# Editing a minibinder against a DUF234 domain-containing protein

The target is a DUF234 domain-containing protein from Burkholderiaceae.

Target sequence: MGDFSLTSIVLGYWNRPRDAQNAIEIDVVALDEDTQRIRFGSCKRSASKHTRSALAEFERHIERFMSTKEGRRVKGWPLTKALFSPVFPDEETRALTAAGYQSLDLPAYARILVSPRSA

Starting binder sequence: MRIKLDFPGFGIDFEFEGDDPDEVFKRLAAPLMAIRERIESSSNPERREKLRELLARVLEALEEFLRENQ

Every structure and effect on binding described here is computed, not measured.

## The binder's two helices

What does A56S, in the binder's second helix, do? It is predicted to be neutral, so the starting design stays. Alanine and serine both rest against target Leu113, and the hydroxyl brings no apparent advantage.

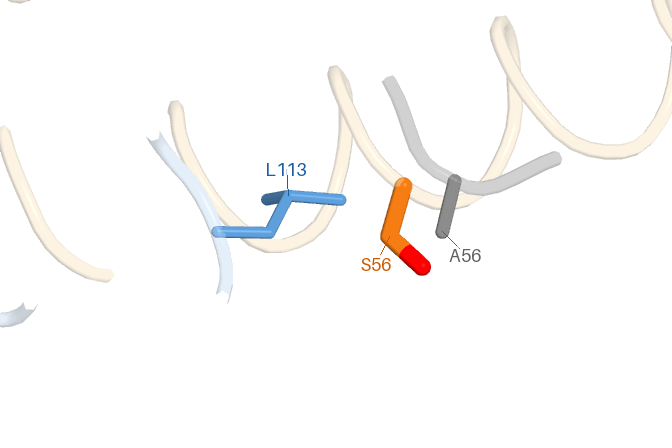
A56S beside target Leu113, with the old side chain in gray, the new one in orange and the target in blue. Each close-up shows one of several predicted models, with close polar atoms joined by dashes; only those that persist from model to model count as bonds in the text.

How do D22N and A30S, in the first helix, fare together? They score below the starting design and are dropped. Binder Asp22 originally forms a salt bridge with target Arg45, and Ala30 touches target Leu11. Losing the charge may matter, but the variant cannot be placed reliably, so its contacts are unknown.

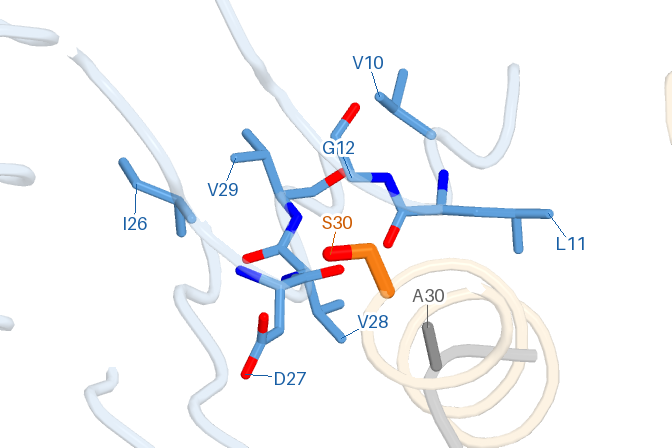
A30S, laid onto the earlier design's pose, near target Leu11, Asp27 and Val28.

What follows from M1P in the first strand and L66H in the second helix? The pair is predicted to be beneficial and gives the best design so far. Binder position 1 has no lasting target contact, and His66 lies against target Pro86 as leucine did. New contacts elsewhere, including binder Leu59 with target Ala110, may help, but neither edit can take sole credit.

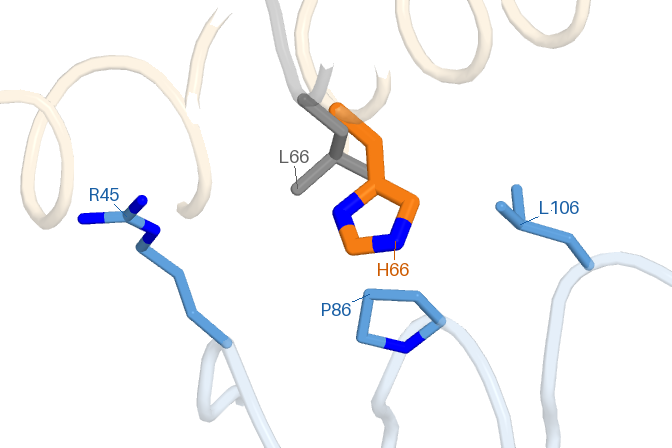
L66H with target Arg45, Pro86 and Leu106.

How does R36H, in the first helix, compare? It makes a better predicted binder and is kept. Both side chains fit against target Leu104, Tyr109 and Ile112, but arginine puts a positive charge beside target Arg39. The mostly uncharged histidine probably relieves that repulsion, and it hydrogen-bonds to Tyr109. Target Arg39 also gains a salt bridge with binder Glu40.

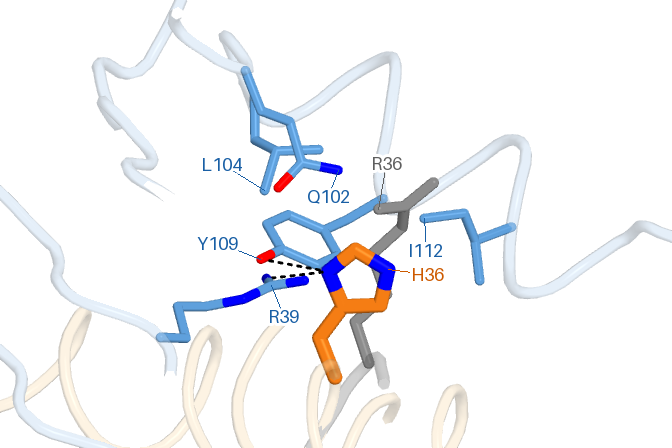
R36H among target Arg39, Leu104, Tyr109 and Ile112.

## Along the first helix

What happens when D13L, in the second strand, joins D22Y and R38T? This step scores far below the best design so far and is discarded. Binder position 13 stays out of the interface. Tyr22 and Thr38 trade salt bridges with target Arg45 and Asp32 for hydrogen bonds to target Cys43, Lys44 and Thr7. The binder shifts, pulling its Phe25 off target Cys43, Lys44 and Arg45, and these losses plausibly outweigh the gains.

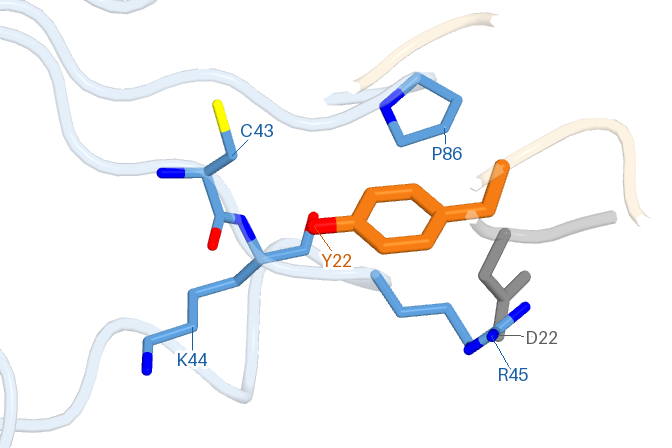
D22Y near target Cys43, Lys44, Arg45 and Pro86, with the old binder laid onto the new pose.

What about F25Y, A30H and S41Y? Together they are predicted to be strongly deleterious, and none is kept. Binder Tyr25 hydrogen-bonds to the backbone of target Ser85 but loses phenylalanine's contacts with Cys43, Lys44, Arg45 and Phe84. Binder His30 reaches the target backbone at Gly12 and Asp27, while position 41 switches its hydrogen bond from target Asp32 to Arg37. The new polar contacts seem a poor exchange for the lost packing.

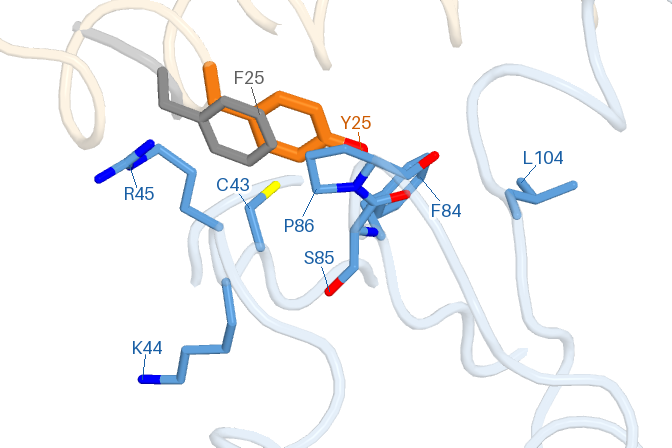
F25Y with target Arg45, Phe84, Ser85 and Pro86.

Where do R27L, P31E and A34L leave the design? It scores above the best design so far, and all three edits carry forward. Binder Ala34 only grazes target Ala30, whereas Leu34, in a shifted pose, reaches target Ile9, Leu11 and Val28. Glu31 gives up proline's contact with target Val10, and binder position 27 has no steady partner. Covering the hydrophobic patch is a likely explanation, although A34L is not tested alone.

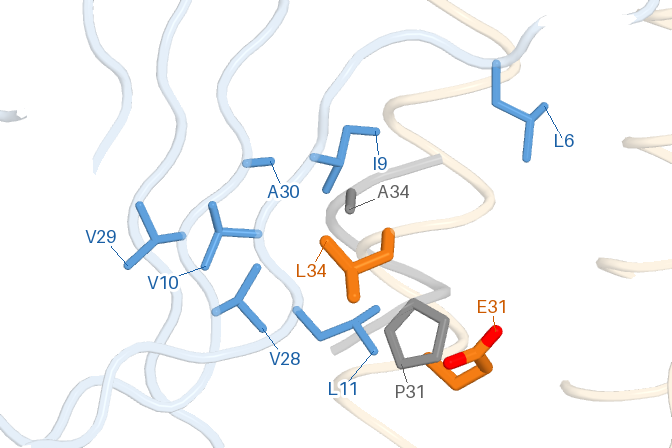
A34L and P31E near target Ile9, Val10, Leu11 and Val28.

## Charged and nonpolar sites on both helices

What is the effect of R47S and L62N in the second helix? The pair is predicted to be neutral and is not adopted. Binder position 47 only skims the target's N-terminal loop either way. Asn62 loses leucine's contact with target Phe84 and just brushes Leu106, a loss perhaps offset by a new salt bridge between binder Lys26 and target Asp27.

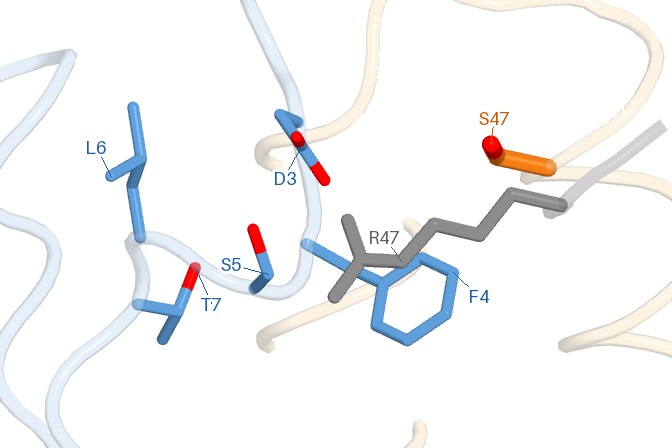
R47S beside target Asp3, Phe4, Ser5, Leu6 and Thr7.

How does the design respond to P21V and K26R in the first helix? It becomes a better predicted binder, and both edits stay. Binder Val21 settles against target Arg45, which proline hardly reaches. Binder Lys26 sits near the like-charged target Lys44, whereas Arg26 forms a salt bridge with target Asp27 and still touches Cys43. Either edit, or both, could account for the gain.

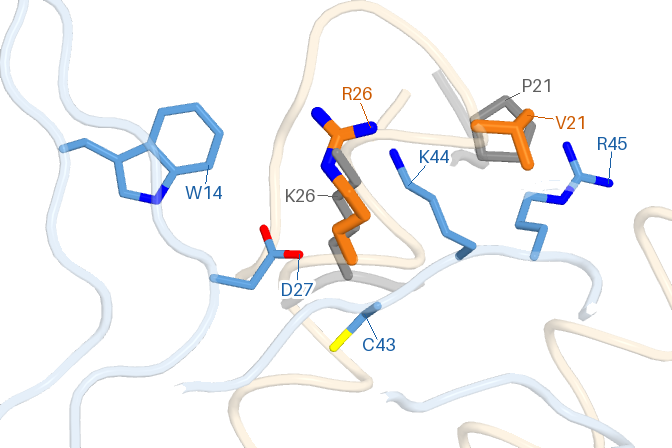
K26R and P21V with target Asp27, Cys43, Lys44 and Arg45.

What does A30S do alone? It scores level with the best design so far, so alanine stays. Serine turns a glancing contact with target Asp27 into a hydrogen bond to its backbone, without evident benefit. This points to D22N as the earlier pair's problem, though the surrounding design has since changed.

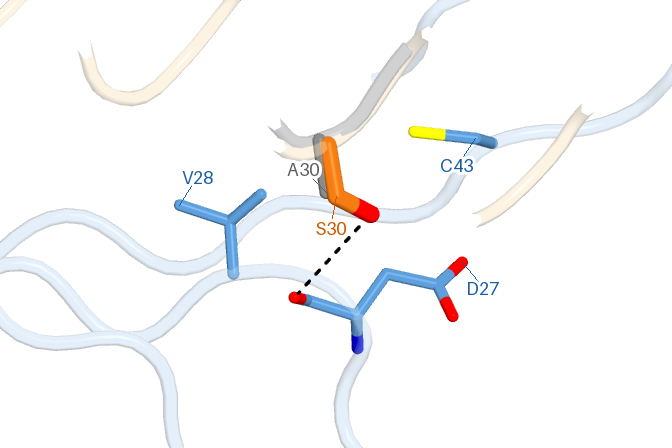
A30S beside target Asp27, Val28 and Cys43.

And L62D, in the second helix? It yields a far poorer predicted binder and is rejected. Like asparagine, aspartate loses target Phe84 and scarcely reaches Leu106. Since asparagine is tolerated in an earlier combination, the likely extra cost is a negative charge beside these nonpolar side chains.

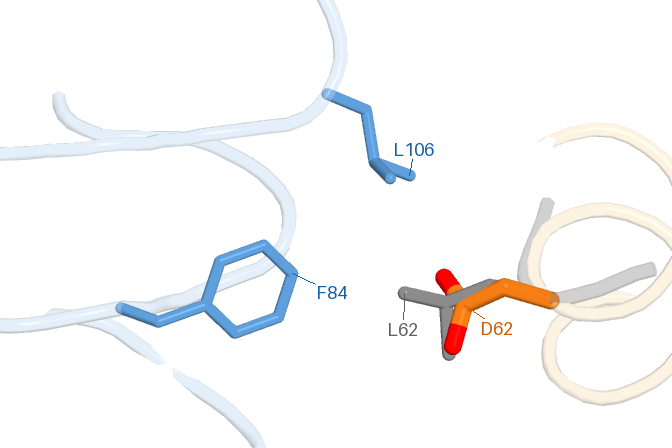
L62D with target Phe84 and Leu106.

How does F25L, in the first helix, turn out? It is predicted to be deleterious, so phenylalanine remains. Leucine still meets target Arg45 and Phe84 but misses Lys44 and Pro86. With the tyrosine variant in mind, this site appears to suit a broad ring without a hydroxyl.

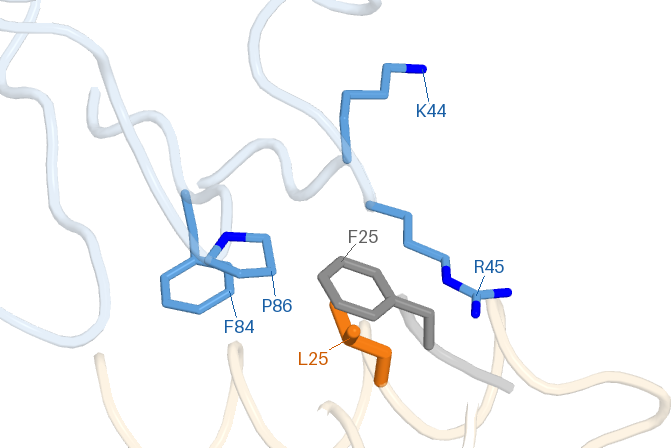
F25L among target Lys44, Arg45, Phe84 and Pro86.

## The interface core and its margins

What comes of pairing A30S with S41A in the first helix? The step is predicted to be neutral and is set aside. Binder Ser30 again bonds to the backbone of target Asp27. Position 41 makes only faint contact around target Asp32 as either serine or alanine, so little seems to be at stake.

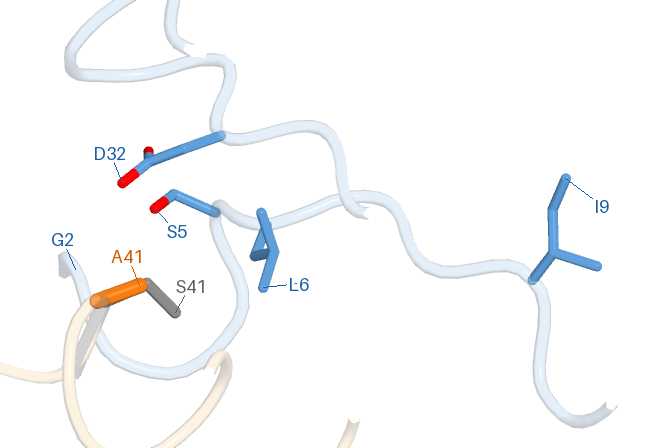
S41A near target Gly2 and Asp32.

What if A30S comes with S43K, in the loop between the helices, and V58I, in the second helix? The variant scores about the same as the best design so far, which stays. Binder Ser30, like alanine, only brushes target Asp27, Val28 and Cys43. Neither Lys43 nor Ile58 holds a target contact, which fits the lack of change.

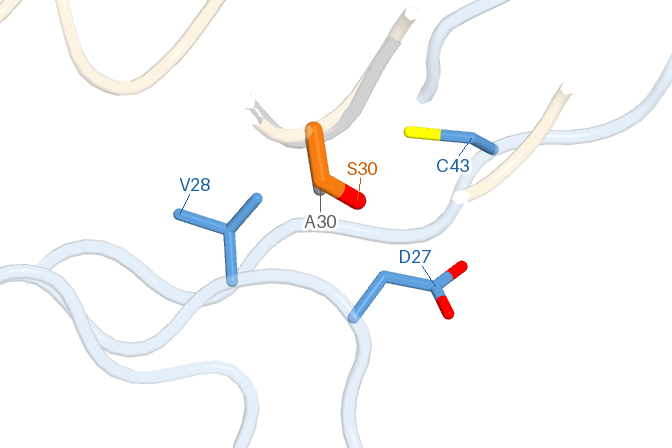
A30S with target Asp27, Val28 and Cys43.

How do D22W and L34W in the first helix fare with R48D in the second? They score far below the best design so far and are dropped. Binder Asp48 replaces a repulsion with a salt bridge to target Arg117, but Trp22 forfeits the bridge to target Arg45. Trp34 lies on target Leu6, Ile9 and Val10 instead of Leu11, Val28 and Ala30. The binder shifts, and its Phe25 leaves target Lys44 and Arg45. The bulky rings may be responsible, though no edit is isolated.

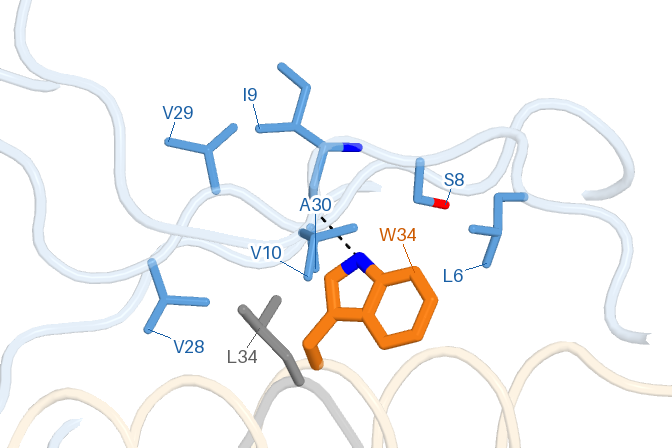
L34W among target Leu6, Ile9, Val10, Val28 and Ala30.

What results from E15I in the second strand, A30S, and E63Q in the second helix? They are predicted to be neutral and are not retained. Binder position 15 has no stable target contact, and Ser30 bonds to the backbone of target Asp27. Gln63 leans on target Leu106 as glutamate does, suggesting that this contact needs no charge.

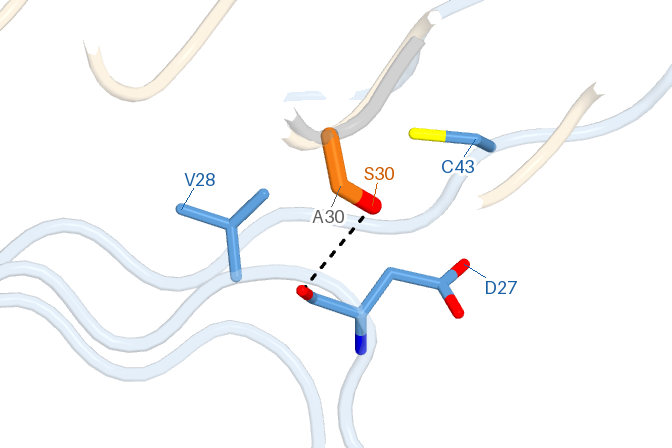
A30S near target Asp27, Val28 and Cys43.

Where does L59V, in the second helix, land? It scores on a par with the best design so far, and leucine stays. Valine preserves the contact with target Tyr109 and also meets Leu113, so a smaller hydrophobic side chain appears sufficient.

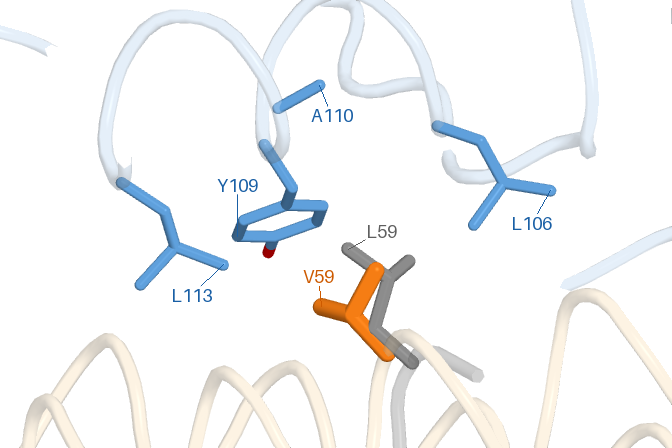
L59V with target Leu106, Tyr109, Ala110 and Leu113.

## The whole interface

The best design overall carries M1P, P21V, K26R, R27L, P31E, A34L, R36H and L66H. It is a far better predicted binder than the starting design, and its interface is modelled with confidence.

Final binder sequence: PRIKLDFPGFGIDFEFEGDDVDEVFRLLAAELMLIHERIESSSNPERREKLRELLARVLEALEEFHRENQ

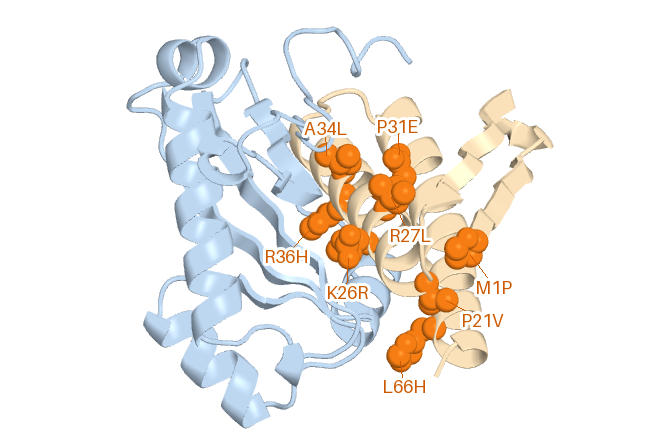
The final complex, with the target in pale blue, the binder in pale orange and side chains that differ from the start as orange spheres.

The predictions favor a largely nonpolar face built from both binder helices. On the first, Phe25 spans target Lys44, Arg45, Phe84 and Pro86, while Ala29, Leu32 and Met33 extend the packing around target Phe84 and Val28. Leucine at binder position 34 appears to suit the patch at target Leu11, Val28 and Ala30. On the second helix, Leu62 covers target Phe84 and Leu106, and either leucine or valine at position 59 serves against target Tyr109.

Around that face, the favored designs match the target's charges: binder Asp22 pairs with target Arg45, binder Arg26 pairs with target Asp27, and histidine is preferred to arginine at binder position 36, near target Arg39. The predictions argue against aspartate at binder position 62 and leucine at 25. Less certainly, because those edits come in groups, they also disfavor replacing Asp22 or placing tyrosine at 25 or tryptophan at 34. An added hydrogen bond alone, as with binder Ser30, brings no predicted gain.